User: What chemical problem does this site on D-ribose pyranase from Aeromonas salmonicida pose for a 79-residue minibinder?

Target: MKRGVLLNAPLSALVAQMGHTDEITVCDAGLPIPAGPERIDLALMAGTPNLQTVLKALLTDLVVEKVIMASEIKLISPDTHQALLDQIETHSLEQGKPIAIEYCLHEEFKTRSRQSKAIVRSGEITPYANLILCAGVAF

Starting binder: QLTREEEMRIKFEEFLEYLRENHPDLVSRISEKNIEELFRLIFYDEYGDDSYFDSEKFMESFLKSLVSVADAQEYGFRQ

Structure prediction before any mutation:
């Protein structure tokens, strides 16, 4: 079997193909997914896998330079927002490079997600629990 | 001339008056307190430096945000 944290075949291929400034959207179960990006649907049932579990798997093999979230998360889902900030900070320390955090309106977030290489759907049911990962470089 | 906070408040009062006249259902569903807090968060996220404030474009996007927030508060997710 494959070693390590990330076992999922399409996610492994996606991470291996990410170039500098390429984007991945990781979303809740309800985010509209447009045509264009590769749709990677990991949702099994409501809540499973949650967003942070999917994010943990992706981050194990990905250098991230920027994360984009919808501003609405700060008001509507503050506990989830803080948990994501903590997870991003942990990854920043692990990879040895800062991660910029950017916010935009949810409508702008949806428009921006059309530029993603892939959109990874989780089973997350918390409102606005979505983020766009902007790939950095290891060197 | 105007501080960024003064500009935010003037623009918020204009939008709130528009919402009361044209979208009283959204004002009722979300509350004026939460509309103000959301407007403040988005205003500073989008226009927190010397960015130009396009009131018309912002109004359209903010109305969509309010519909999404109202749905999230009632159904636990958004569109």
């Amino acid at each position: 079997m494959k070693r390590g944290v990330l076992l999922n075949a399409p996610l492994s291929a996606l991470v291996a193909q990410m170039g500098h400034t390429d984007e991945i959207t990781v979303c809740d179960a309800g985010l509209p997914i447009p045509a264009g990006p590769e749709r990677i649907d990991l949702a099994l049932m409501a809540g499973t896998p949650n967003l942070q579990t999917v994010l943990k798997a992706l981050l194990t093999d990905l250098v991230v330079e920027k994360v984009i979230m919808a501003s609405e998360i700060k008001l509507i889902s503050p506990d989830t927002h803080q948990a994501l900030l903590d997870q991003i900070e942990t990854h920043s320390l692990e990879q040895g490079k800062p991660i910029a955090i950017e916010y935009c309106l949810h409508e702008e977030f949806k428009t921006r997600s059309r530029q993603s290489k892939a959109i990874v759907r989780s089973g997350e049911i918390t409102p606005y629990a979505n983020l766009i990962l902007c790939a950095g470089v290891a060197f | 001339q105007l501080t960024r906070e003064e500009e935010m408040r003037i623009k918020f009062e204009e939008f709130l008056e528009y919402l009361r006249e044209n979208h009283p259902d959204l004002v009722s569903r979300i509350s004026e307190k939460n509309i103000e807090e959301l407007f403040r968060l988005i205003f500073y996220d989008e226009y927190g430096d010397d960015s130009y404030f396009d009131s018309e474009k912002f109004m359209e996007s903010f109305l969509k945000s309010l519909v999404s927030v109202a749905d999230a508060q009632e159904y636990g997710f958004r569109q």

Advisor: It mixes greasy and charged surfaces. The binder's third and fourth helices must cover target L75, I76, L105 and Y128 while accommodating K74 and the acidic E72, E107 and E108. Every structure and binding effect discussed here is computed, not measured.

User: Binder E46 rests on target C104, hydrogen-bonds to the L105 backbone and sits near like-charged E108. What is the expected outcome of E46Q?

Advisor: Probably unchanged binding, so the parent sequence stays. Q46 touches L105 and hydrogen-bonds to E108, but the backbone bond disappears. Gains and losses may cancel.

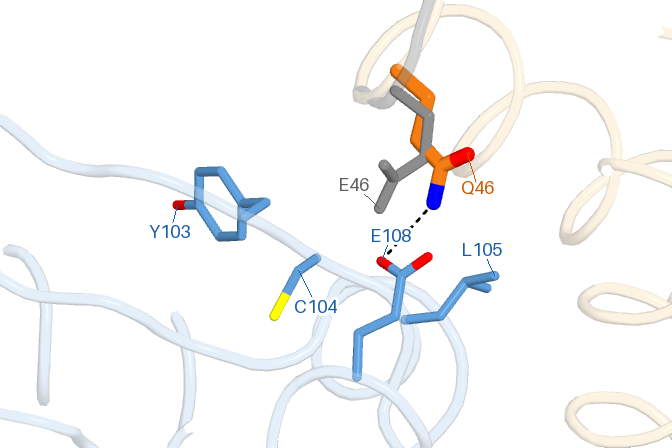
E46Q near target C104, L105 and E108, with the old side chain gray, the new orange and target residues blue. Each close-up shows one of several predicted models, with close polar atoms joined by dashes; the text goes by what most predictions agree on, which may be fewer bonds.

User: Binder K64 lies against target E107. Does K64I hurt or help?

Advisor: It is predicted to help, and this candidate becomes the parent sequence. I64 still meets E107, while binder V69 gains target E72 and binder Q73 gains I76. The lysine made no salt bridge, so its charge may have been dispensable.

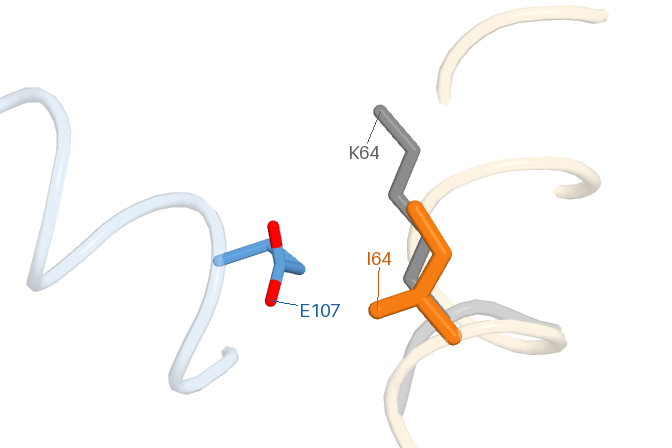
K64I beside target E107.

User: Binder E46 remains near target E108, Y52 hydrogen-bonds to that residue, and F62 grazes L105. What does E46D/Y52A/F62R do to affinity?

Advisor: It lowers predicted affinity sharply, leaving no reliable docking arrangement. Removing two aromatics could disturb the binder's own packing, though no mutation is isolated.

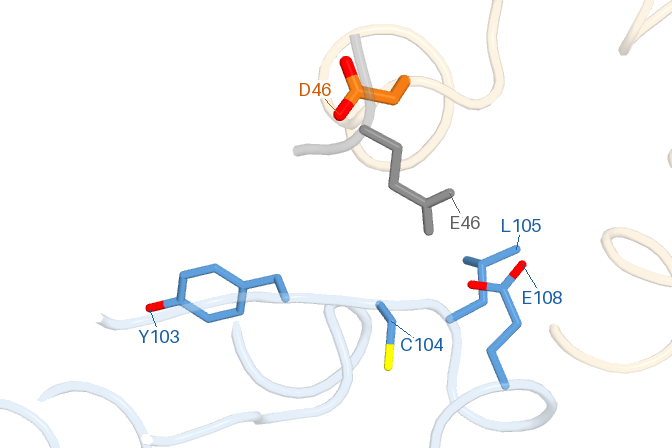
E46D near target C104, L105 and E108.

User: Binder F77 has no lasting target contact. What happens with F77M?

Advisor: Modelled binding gets weaker. M77 makes no lasting contact either, and binder L38 regains target L75, so the contacts don't explain the loss.

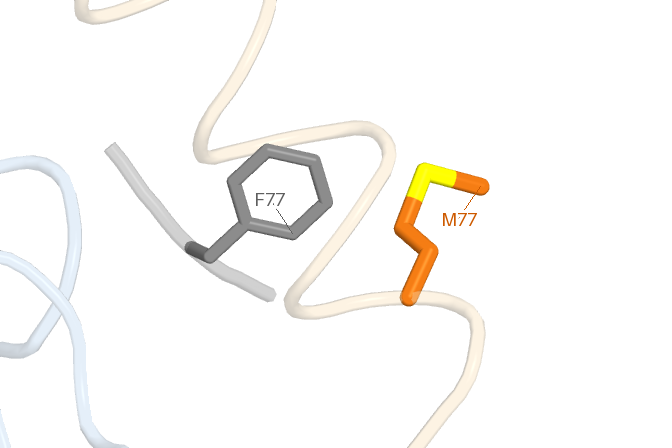
F77M, with the old binder overlaid on the new pose.

User: Binder S68 and V69 hydrogen-bond to target Y128, and V69 also touches E72 and I76. R78 pairs with D28 and lies against L31, H106 and Y128. Is S68M/V69M/R78M stronger?

Advisor: No, it is predicted to be weaker. M68 touches H106 and Y128, M69 touches L75 and I76, and M78 touches P127 and Y128. That packing apparently cannot replace the lost hydrogen bonds and salt bridge.

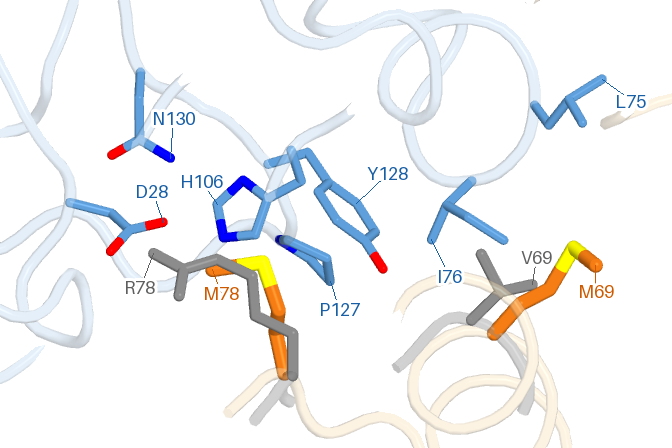
V69M and R78M near target D28, I76 and Y128.

User: Binder N34 brushes target L75. Is N34R likely to be harmful?

Advisor: Yes, the prediction is harmful. R34 settles against L75, but binder V69 loses target E72 and binder Q73 loses I76. The larger side chain may shift the helices.

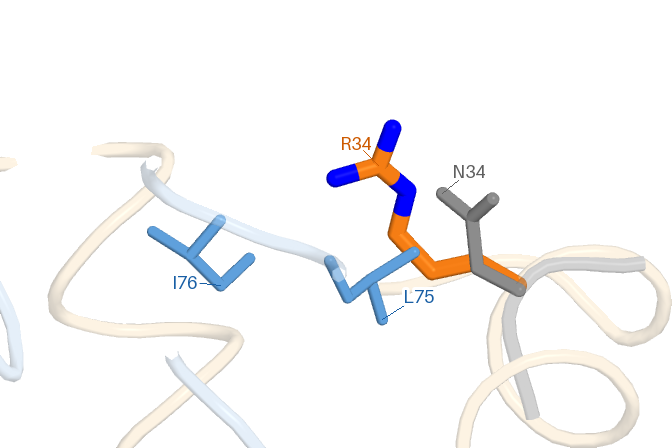
N34R near target L75 and I76.

User: Binder L41 touches target K74, F58 touches L105, and R78 pairs with D28. What should we expect from L41Q/F58I/R78E?

Advisor: Probably diminished binding. Q41 keeps K74, but I58 loses L105. E78 hydrogen-bonds to the Y128 backbone yet brings negative charge near D28. Repulsion and lost packing could both contribute.

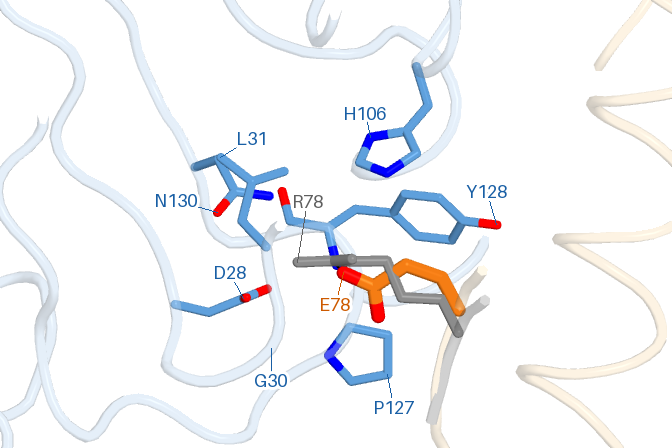
R78E near target D28, H106 and Y128.

User: Binder E46 neighbours target E108, A72 touches P127, and Q79 grazes K110. Does E46I/A72M/Q79D hurt or help?

Advisor: It hurts badly in the predictions. I46 covers C104 and L105, M72 keeps P127, and D79 has no stable partner. Binder V69 and Q73 lose target E72 and I76 respectively, so added bulk may unseat the fourth helix.

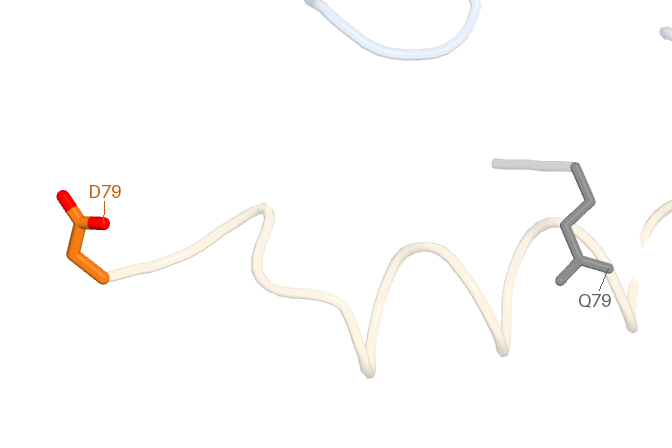
Q79D, with the old binder overlaid on the new pose.

User: Binder S61 skims target L105 and E107. What does S61A do to affinity?

Advisor: Nothing meaningful; computed affinity holds steady, and the parent sequence stays. Alanine skims the same residues, suggesting the hydroxyl contributes little.

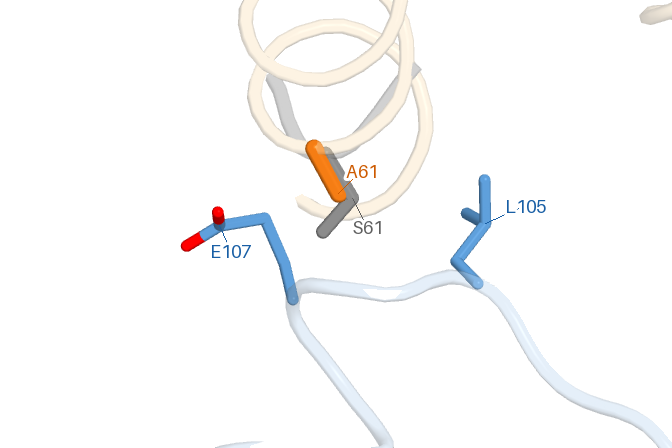
S61A near target L105 and E107.

User: Binder D45 hydrogen-bonds to target S71, pairs with K74 and touches Y103. F58 meets L105, and S68 hydrogen-bonds to Y128. What happens with D45Q/F58V/S68Y?

Advisor: Predicted binding gets far weaker, with no dependable pose. Glutamine cannot form the salt bridge, valine offers less surface, and tyrosine may crowd Y128. Any could be responsible.

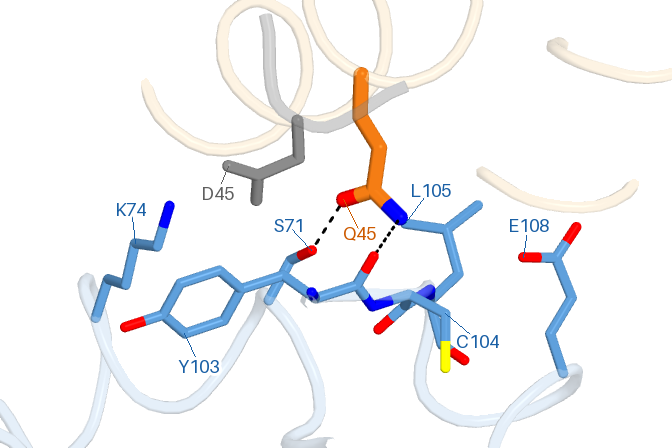
D45Q near target S71, K74 and Y103.

User: Binder I64 touches target E107, while S65 and S68 hydrogen-bond to E72 and Y128 respectively. Is I64F/S65E/S68Q stronger?

Advisor: No, it is predicted to be much weaker, and its placement is uncertain. All three side chains grow, and E65 would face acidic E72, so crowding and repulsion are plausible.

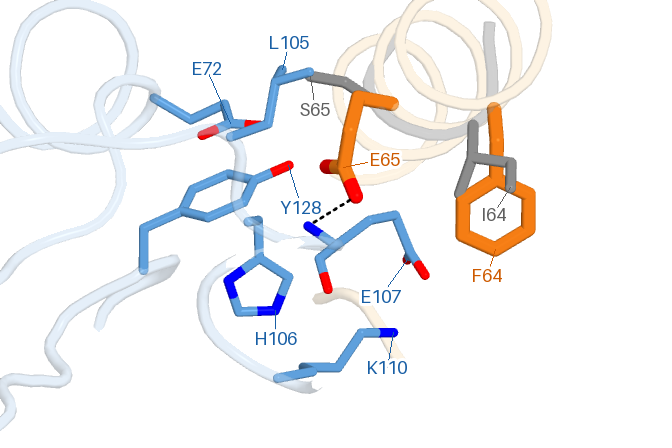
S65E and I64F near target E72, E107 and Y128.

User: Binder L38 touches target E72, I42 touches L105, and D45 holds S71 and K74. Is L38R/I42L/D45Q likely to be harmful?

Advisor: Yes, likely very harmful, with no trustworthy modelled complex. Both candidates containing D45Q fare this way, which hints that the salt bridge matters, though arginine may also fit poorly.

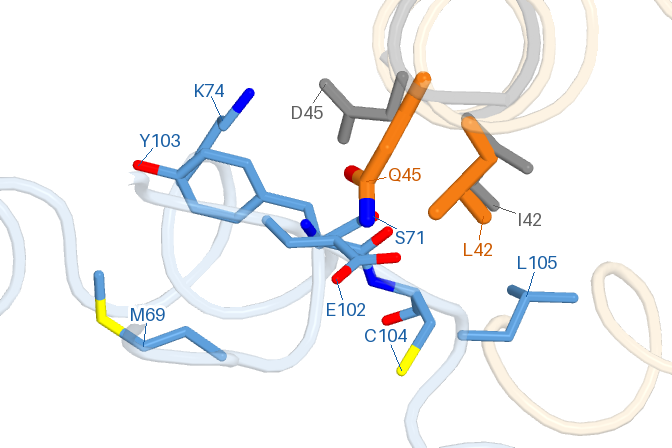
D45Q and I42L on the earlier pose, near target S71, K74 and L105.

User: Binder L41 touches target K74, S61 skims L105 and E107, and F77 has no regular partner. What is the expected outcome of L41I/S61K/F77M?

Advisor: Probably improved binding, and all three enter the parent sequence. I41 spans S71, K74 and L75, K61 touches L105 and forms a salt bridge with E108, and M77 reaches I125. F77M alone was unfavorable, so broader packing and the new charge pair are likelier explanations, though neither is isolated.

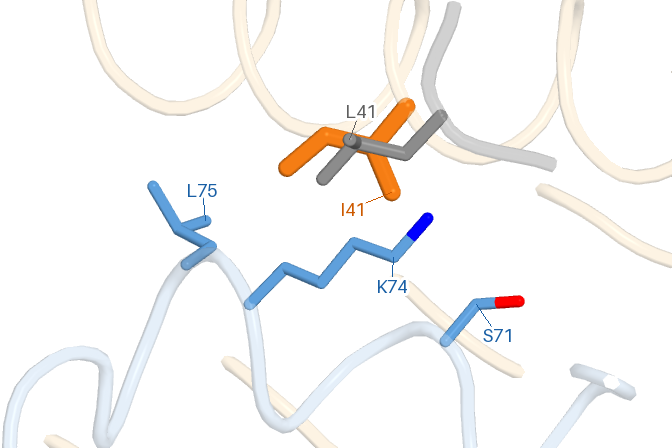
L41I beside target S71, K74 and L75.

User: Binder N34 now rests on target L75. V69 touches E72 and I76 and bonds through backbone to Y128, while Q79 grazes G30, P32 and K110. Does N34T/V69M/Q79N hurt or help?

Advisor: It is predicted to hurt greatly. N79 gains a hydrogen bond to D28, but T34 only brushes L75, M69 keeps just I76, and binder positions 68 and 69 lose their bonds to Y128. Methionine may be too long there, as in the earlier candidate containing V69M.

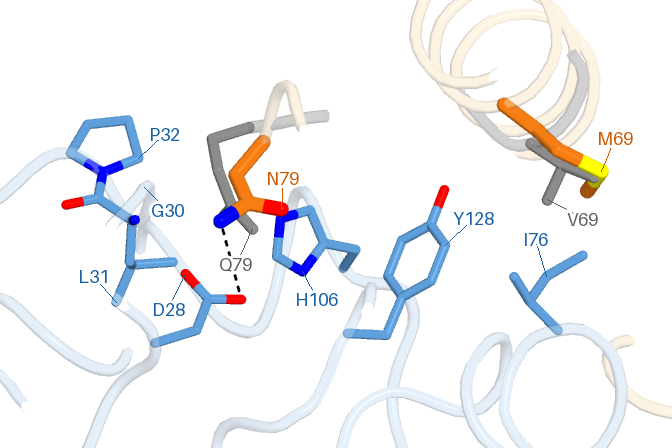
Q79N and V69M near target D28, I76 and Y128.

User: Binder F15 and K33 make no lasting target contact, and E37 touches L75. What does F15I/K33E/E37K do to affinity?

Advisor: It raises predicted affinity, giving a new parent sequence. K37 still touches L75 and the other two remain off the interface, so contacts don't explain the gain. Altered charge distribution or internal packing might.

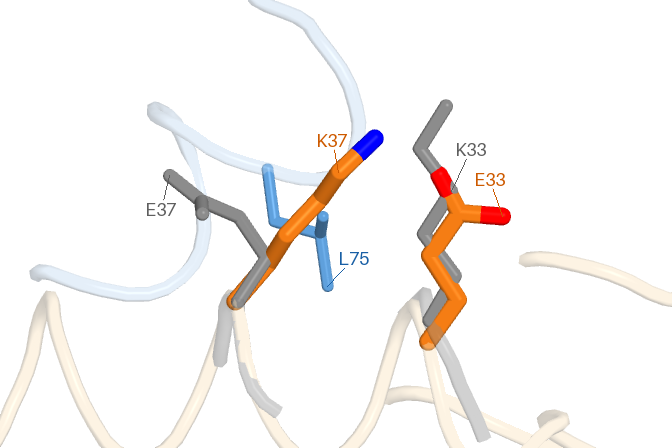
E37K and K33E near target L75.

User: Binder Q1 has no target partner. What happens with Q1S?

Advisor: Nothing really; modelled binding is roughly unchanged, and Q1 stays. Serine also makes no lasting contact, which probably explains the tolerance.

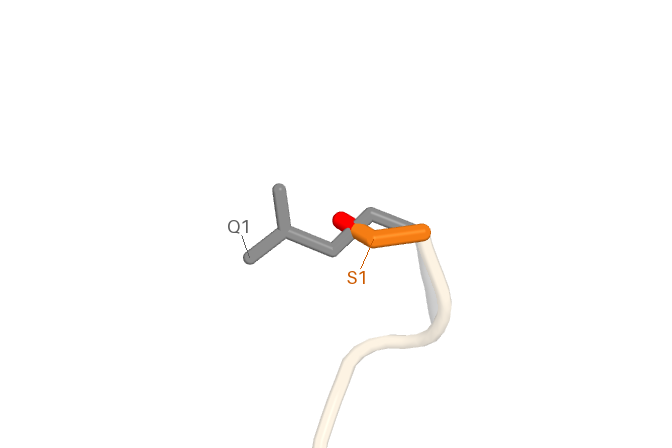
Q1S at the binder's N-terminus.

User: Binder I42 touches target L105, while E36 and, by now, R78 lack steady contacts. Is E36K/I42L/R78A stronger?

Advisor: No, it is predicted to be equivalent, and is not carried forward. K36 stays uninvolved, L42 keeps L105, and A78 touches H106 and Y128. Arginine apparently has little left to lose here.

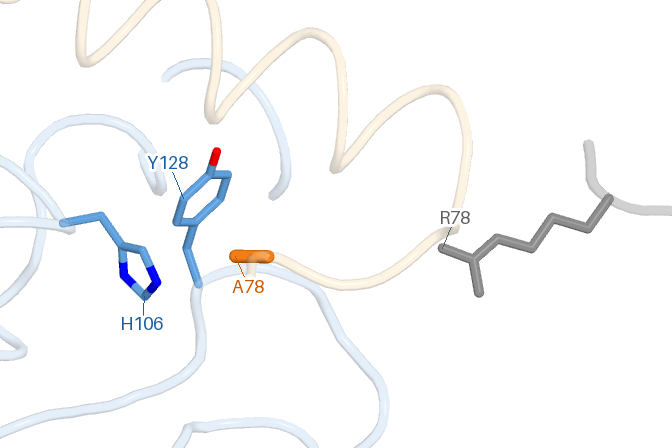
R78A near target H106 and Y128, with the old binder overlaid on the new pose.

User: Binder K37 lies against target L75. Is K37L likely to be harmful?

Advisor: Yes, predicted binding weakens. Leucine touches L75 too, so the contacts give no explanation. Lysine may suit this spot by packing with its carbon chain while leaving its charge in water.

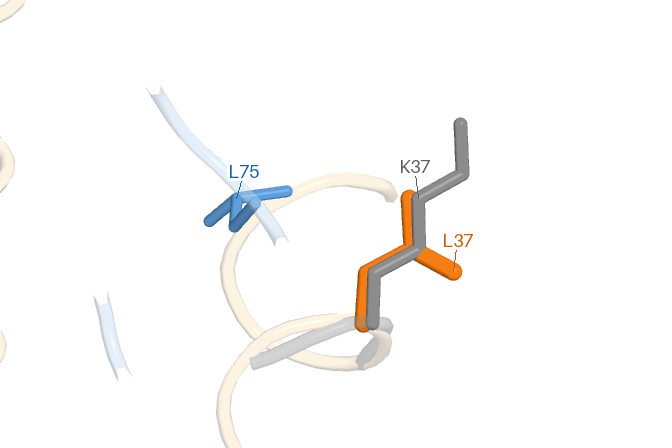
K37L beside target L75.

User: Binder E60 has no steady target contact. What is expected from E60D?

Advisor: Probably unchanged binding, so E60 stays. Aspartate keeps the charge and likewise finds no partner.

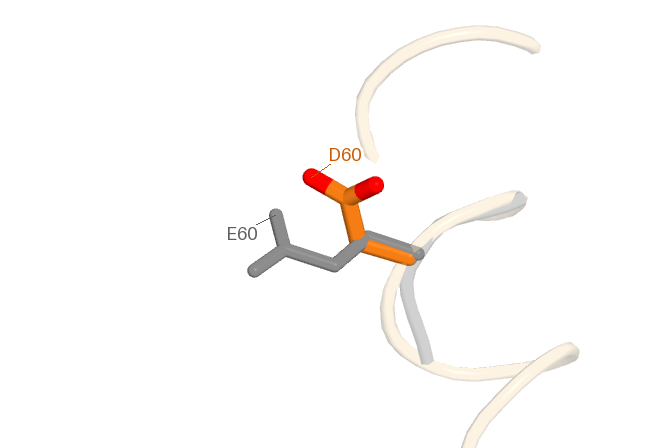
Close-up of E60D.

User: Which design comes out best?

Advisor: The one carrying F15I/K33E/E37K/L41I/S61K/K64I/F77M. Its predicted binding is far better than the starting binder's, with a confidently modelled interface.

Final binder: QLTREEEMRIKFEEILEYLRENHPDLVSRISEENIEKLFRIIFYDEYGDDSYFDSEKFMEKFLISLVSVADAQEYGMRQ

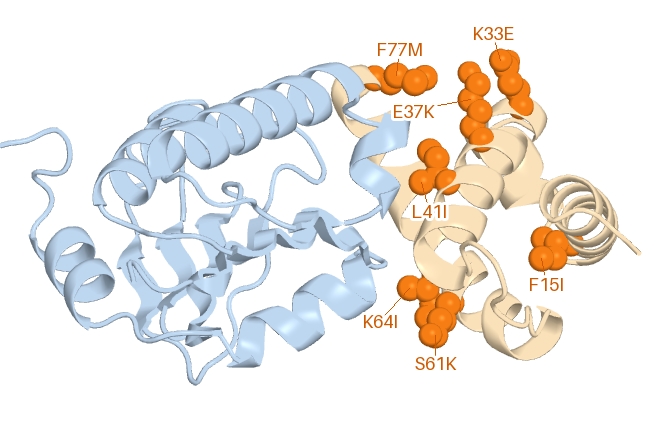
The final complex, target pale blue and binder pale orange, with side chains that differ from the start as orange spheres.

User: What does this target want from a binder?

Advisor: The predictions favor compact hydrophobic side chains framed by well-placed polar ones. Binder L38 and I41 cover target L75, I42 meets L105, I64 meets E107, V69 meets I76, and A72 lies against P127 and Y128. Binder D45 and K61 complement target K74 and E108, while the small S65 and S68 hydrogen-bond to E72 and Y128.

They disfavor arginine at binder position 34 and leucine at 37, each tested alone. Grouped mutations also suggest avoiding loss of the acid at 45, bulk at 65, 68 or 69, and negative charge facing the target's acids. Extra contacts seem to help little when the hydrogen bonds to Y128 are given up.